Designing a minibinder for a GGDEF domain-containing protein

The target is a GGDEF domain-containing protein from Mitsuokella.

Target sequence: MQRDILATKWPIYDAKGNIAGLMGYFVSAEALARVQQQSHKAAFVDAVTGLANVKGLLFLLAQYLDEYRFSHRNFVAIFIKIRAIDRLLRRYGTEACDEVLCCIAEEIRRVLGPVGASGRFERNQFLVFSQYNSQEEVRDLGQRLRTGIESIHNFGQRSCTLFVELHMAYPQDQSDFYEDIITALLGSSRKK

Starting binder sequence: MSDDYVEIFIEYYDEDDGKFKRLSAFIPLERFEIFLKLAKLLQGFHLDFLKKFLERYGGKEVN

All structures and binding outcomes here are computational estimates, and none has been measured.

Suppose V6A, L42I and F45I enter the starting binder together. What happens to binding? It likely improves, so this variant becomes the template, the best design so far, on which further replacements are made. In the binder's first strand, Ala6 keeps valine's contact with target Val27 but loses Tyr25. In the first helix, Ile42 meets target Tyr178 and Ile182, as leucine does. Loop residue Ile45 keeps a backbone hydrogen bond to target Tyr13 but gives up phenylalanine's packing on Met23 and Ile182. These contacts do not explain the gain, and no single replacement can be credited.

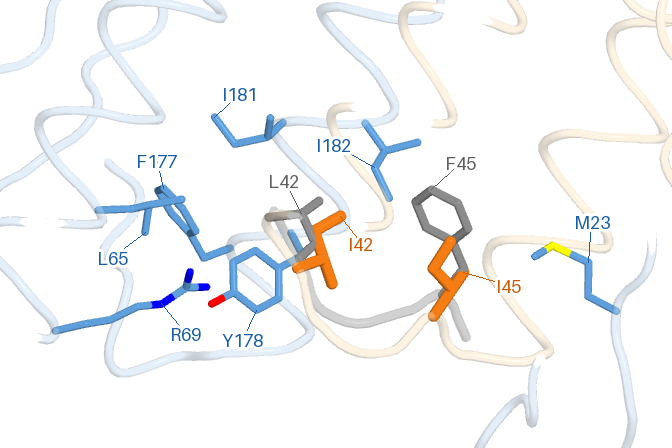
F45I and L42I near target Met23, Tyr178 and Ile182, with old side chains gray, new ones orange and target residues blue. Here and below, any dashes link polar atoms that lie close in one sampled model; a bond that most other predictions lack is treated as absent in the text.

Does the F32V variant retain less affinity than the template? Yes, far less is predicted. Phe32, in the binder's first helix, lies against target Tyr25, Val27 and Leu32, whereas with valine the binder cannot be placed reliably. Valine is probably too short to cover this hydrophobic patch, and it also suits helices poorly.

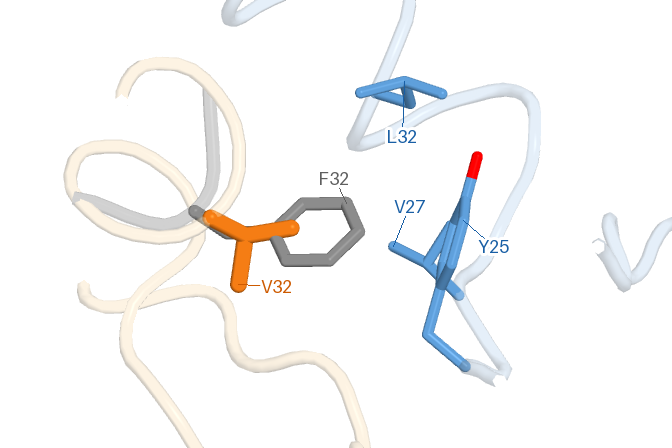
F32V with target Tyr25, Val27 and Leu32.

Is binding preserved in the R31Y variant? Essentially yes, by prediction, and the template stands. Arg31, in the first helix, hydrogen-bonds to the backbone of target Leu185 and rests on Leu186. Tyrosine trades that bond for contact with target Leu58, while binder Glu33 loses its hydrogen bond to target Ser39. The gains and losses may cancel.

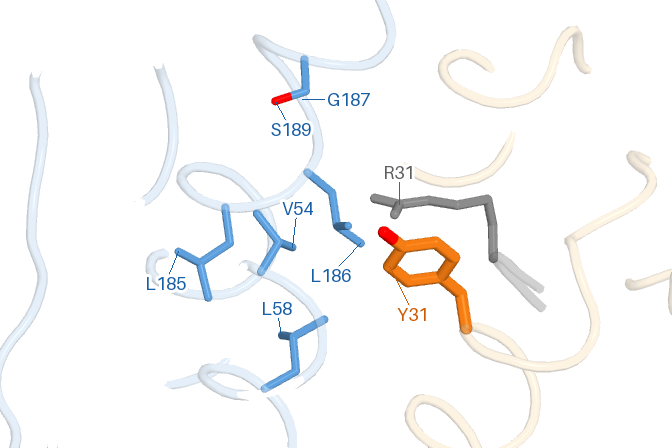
R31Y with target Leu58, Leu185 and Leu186.

What would Y57N do to binding? Probably very little, so it is not kept. Tyr57, in the binder's second helix, hydrogen-bonds to the backbone of target Leu186, while the shorter asparagine only grazes Ser188. That bond seems dispensable, though a new one from binder Arg56 to target Thr183 may compensate.

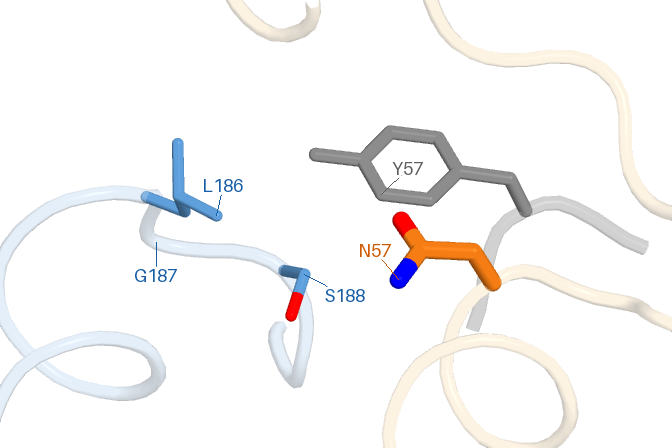
Y57N with target Leu186, Gly187 and Ser188.

Does the G44K variant hold less affinity than the template? No, it is predicted to hold more, and it becomes the template. Gly44, in the loop between the binder's helices, hardly reaches target Tyr13, but lysine packs against it. Its long hydrocarbon stem plausibly covers aromatic surface that glycine leaves bare.

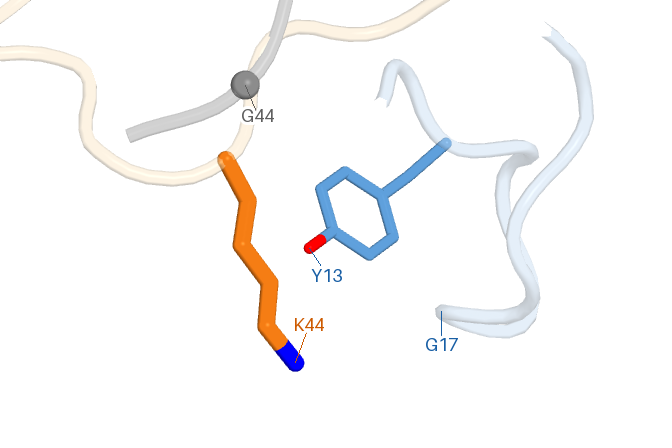
G44K with target Tyr13 and Gly17.

Is binding preserved when R31Y is made in this template? No, it is predicted to fall, and arginine stays. Here Arg31 only brushes target Leu186 and Gly187. Tyrosine again reaches target Leu58, but binder Ile8, Leu29 and Glu33 lose contacts with target Met23, Leu32 and Val35, respectively. The ring may shift the first helix, at a cost that depends on the surrounding sequence.

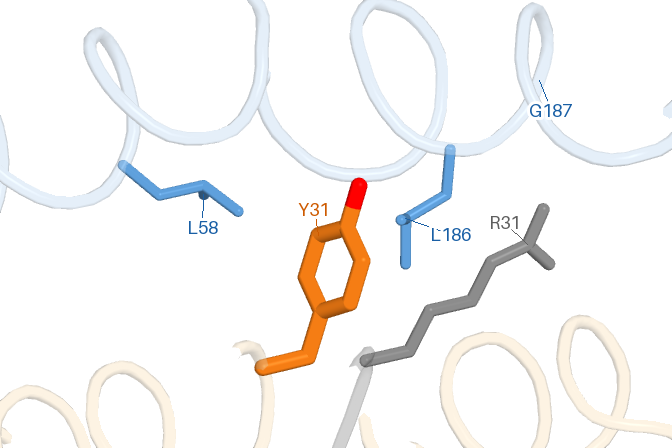
R31Y with target Leu58, Leu186 and Gly187.

Suppose L47F is introduced. What becomes of binding? It probably weakens greatly, and the variant is dropped. Leu47, at the start of the second helix, nestles against target Ile12 and Ala20 and forms a backbone hydrogen bond with Tyr13. Phenylalanine keeps the packing but loses the bond, and binder Ile8 parts from target Met23. The larger ring may push the backbones apart.

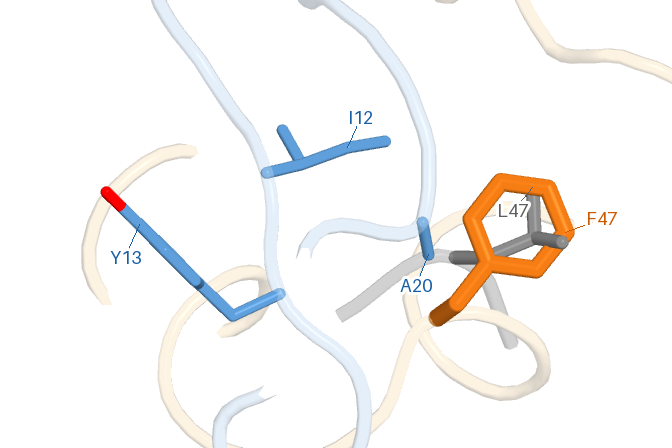
L47F with target Ile12, Tyr13 and Ala20.

Does the F49H variant retain less affinity than the template? Yes, much less is expected. Phe49, in the second helix, lies along target Glu179 and Ile182, whereas histidine meets Ser175 instead. The smaller, more polar ring is presumably a poorer partner for isoleucine. New contacts from binder Lys40 and Gln43 to target Trp10 do not make up the difference.

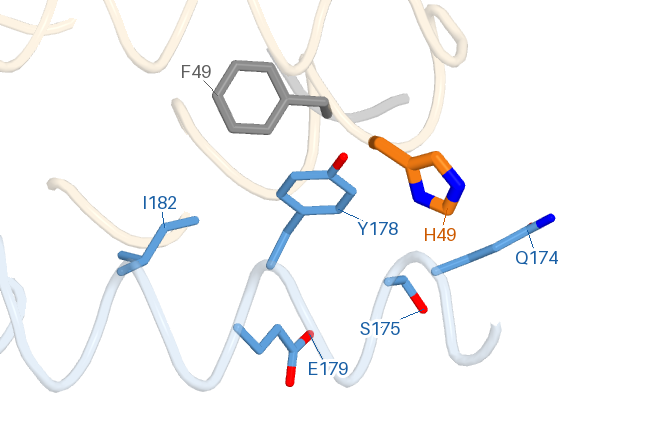
F49H with target Ser175, Glu179 and Ile182.

Is binding preserved with E11K, L29Q and Y57Q together? No, the predicted loss is large, and no dependable complex emerges. In the template, Glu11 of the first strand forms a salt bridge with target Lys9 and a backbone hydrogen bond with Leu22. Leu29 of the first helix covers target Ala31, Leu32 and Val35, while Tyr57 scarcely meets Leu186. Charge repulsion at position 11 and a polar group at 29 are both plausible causes, but their effects cannot be separated.

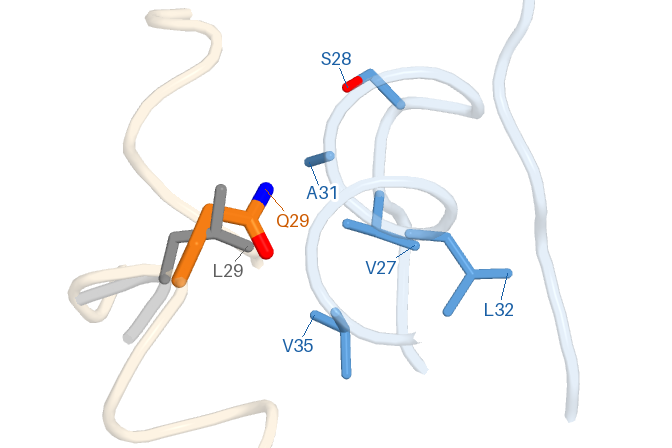
L29Q with target Ala31, Leu32 and Val35.

What would happen to binding with E30I? Probably little, and the template is unchanged. Glutamate and isoleucine at this first-helix position both just skim target Val35. Added hydrophobicity seems to buy nothing where so little of the side chain meets the target.

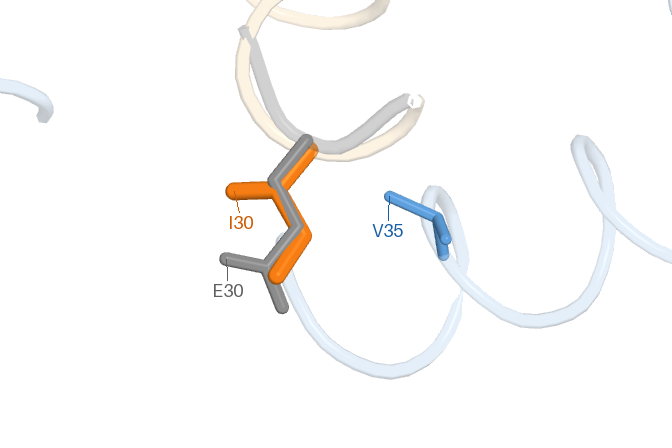
E30I with target Val35.

Does the F53D variant keep less affinity than the template? Yes, far less in the model, which finds no reliable placement for it. Phe53, in the second helix, sits against target Ile182 and Leu186. Aspartate removes the ring and would put a charge beside these nonpolar side chains, which is likely costly.

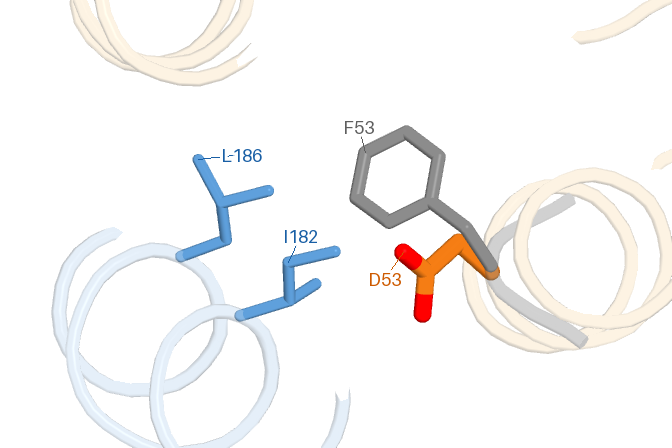
F53D with target Ile182 and Leu186.

Is binding preserved with L36N, K37I and Q43R combined? No, it is predicted to weaken, so none is kept. In the first helix, Leu36 packs against target Tyr25 and Leu32, while asparagine only grazes Tyr25. Ile37 exchanges lysine's hydrogen bond to target Ser39 for contact with Leu58. In the loop, Arg43 touches target Arg69 as glutamine does, but brings like charges together. Any of these could contribute.

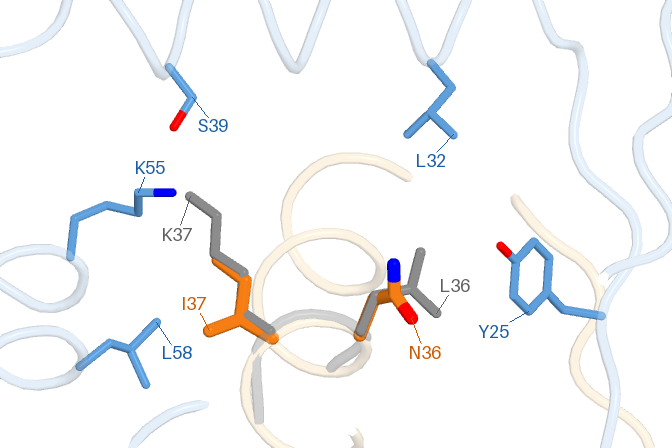
K37I and L36N with target Tyr25, Leu32, Ser39 and Leu58.

Suppose I8A, F32Y and L47A are introduced together. How does binding respond? It likely drops sharply, leaving no credible bound arrangement. The alanines trim the first strand's contact with target Met23 and the second helix's contact with Ile12 and Ala20. Tyr32 adds a hydroxyl where phenylalanine faces target Tyr25, Val27 and Leu32. Hydrophobic packing probably suffers, though no one replacement can be blamed.

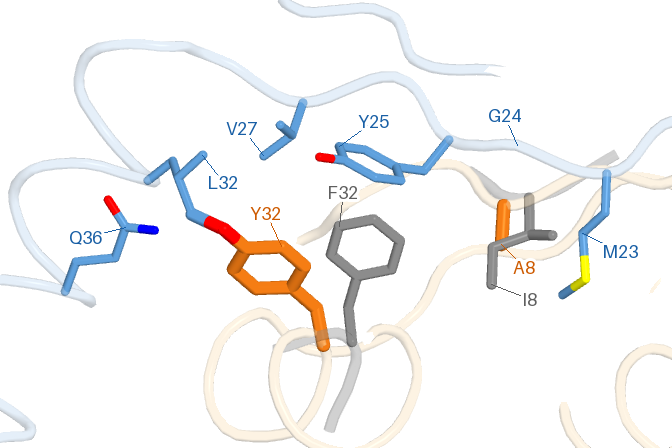
F32Y and I8A with target Met23, Tyr25, Val27 and Leu32.

Does Y57N leave the present template with less affinity? No, about the same is predicted, and it is not adopted. Tyr57 now only brushes target Leu186, and asparagine makes no lasting contact. This end of the second helix again appears to contribute little.

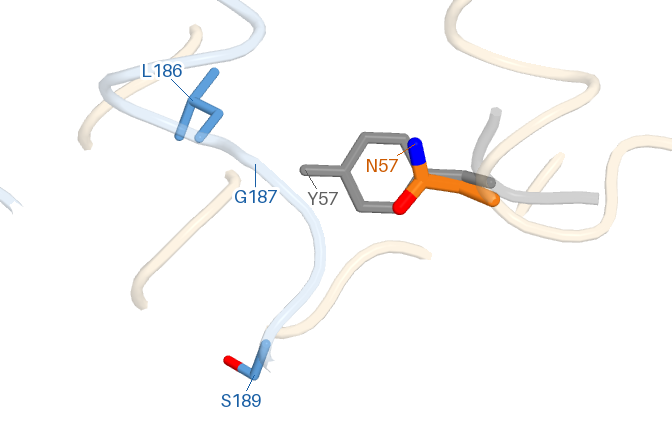
Y57N with target Leu186, Gly187 and Ser189.

Is binding preserved in the Y5P variant? Yes, it is computed to be essentially unchanged, and the template stands. Tyr5, at the start of the first strand, hardly touches target Val27, and proline has no consistent partner. Proline often disrupts strands, but this position precedes the stretch that pairs with the target, which may explain the tolerance.

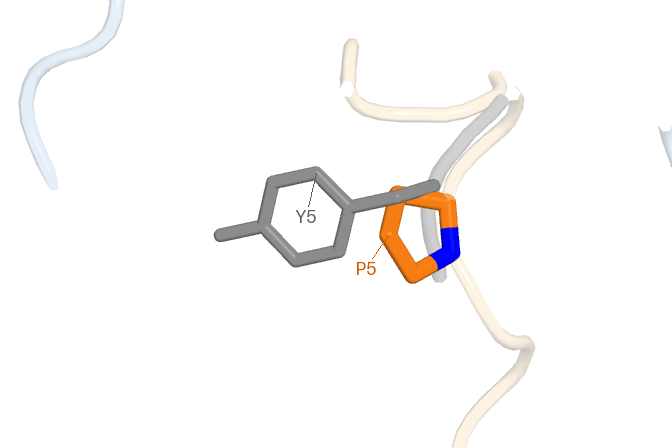
Y5P, with no target residue close enough to be drawn.

Suppose H46P is introduced. What happens to binding? It likely improves, and this variant becomes the template. His46, in the loop just before the second helix, only skims several target residues, including Tyr13 and Ser175. Proline settles against target Ser175 and Tyr178, and the backbone of binder Phe49 gains a hydrogen bond to Ser175. The rigid ring may steady the loop while supplying a compact nonpolar surface.

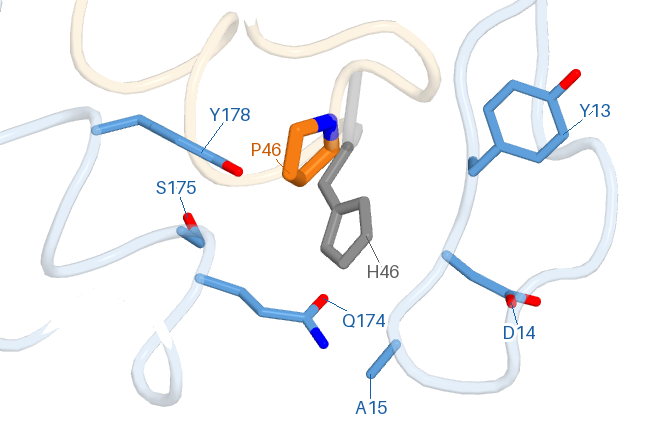
H46P with target Tyr13, Ser175 and Tyr178.

Does the S24E variant retain less affinity than the template? No, the prediction is about the same, and serine stays. Neither residue at this second-strand position makes steady contact with the target, so the added charge presumably has little to act on.

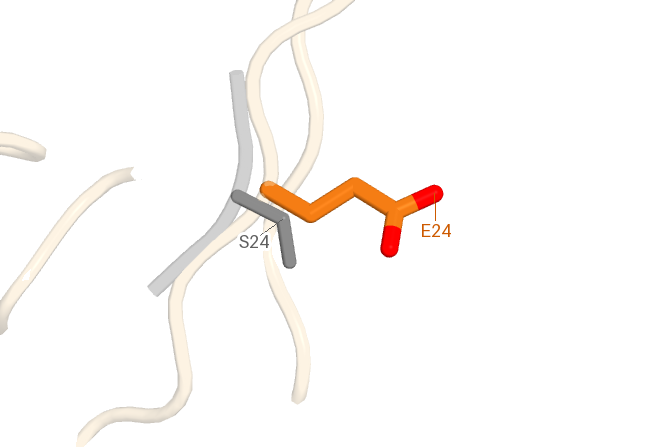
S24E, with no target residue near enough to be shown.

The best design overall carries V6A, L42I, G44K, F45I and H46P. It is predicted to bind far better than the starting binder, through a confidently modelled interface.

Final binder sequence: MSDDYAEIFIEYYDEDDGKFKRLSAFIPLERFEIFLKLAKLIQKIPLDFLKKFLERYGGKEVN

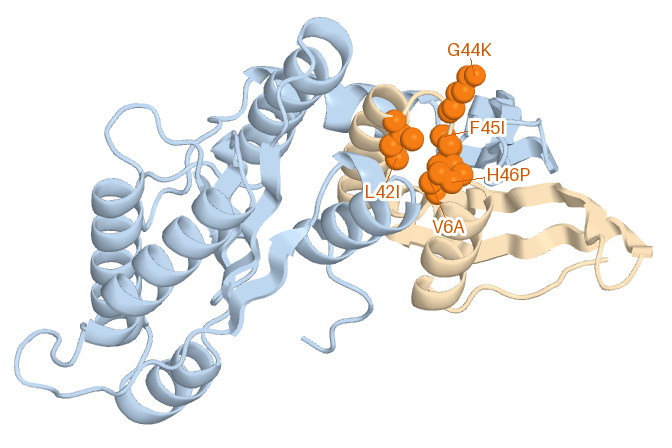
The final complex, with the target pale blue, the binder pale orange and side chains that differ from the start as orange spheres.

What does this target want from a binder? The predictions favor backbone pairing flanked by hydrophobic packing. Binder Glu7, Phe9 and Glu11 pair with target Phe26, Gly24 and Leu22, while Ile45 and Leu47 bond to the backbone of target Tyr13. The clearest side-chain preferences in the binder are phenylalanine at 32 for target Tyr25, Val27 and Leu32, phenylalanine at 49 and 53 for the helix bearing target Ile182 and Leu186, and leucine at 47 for target Ile12. Binder Ile8, Leu29 and Leu36 also look worth keeping nonpolar, though they are changed only in combinations. In the loop, the predictions favor lysine at 44 against target Tyr13 and proline at 46 against target Ser175 and Tyr178.

They argue against shrinking the three favored phenylalanines or making them polar, against a bulky ring at 47 and, less consistently, against tyrosine at 31. Placing positive charge beside target Lys9 or Arg69 is suspect, but is never tested alone. Binder positions 5, 24, 30 and 57 accept their single replacements with little predicted effect.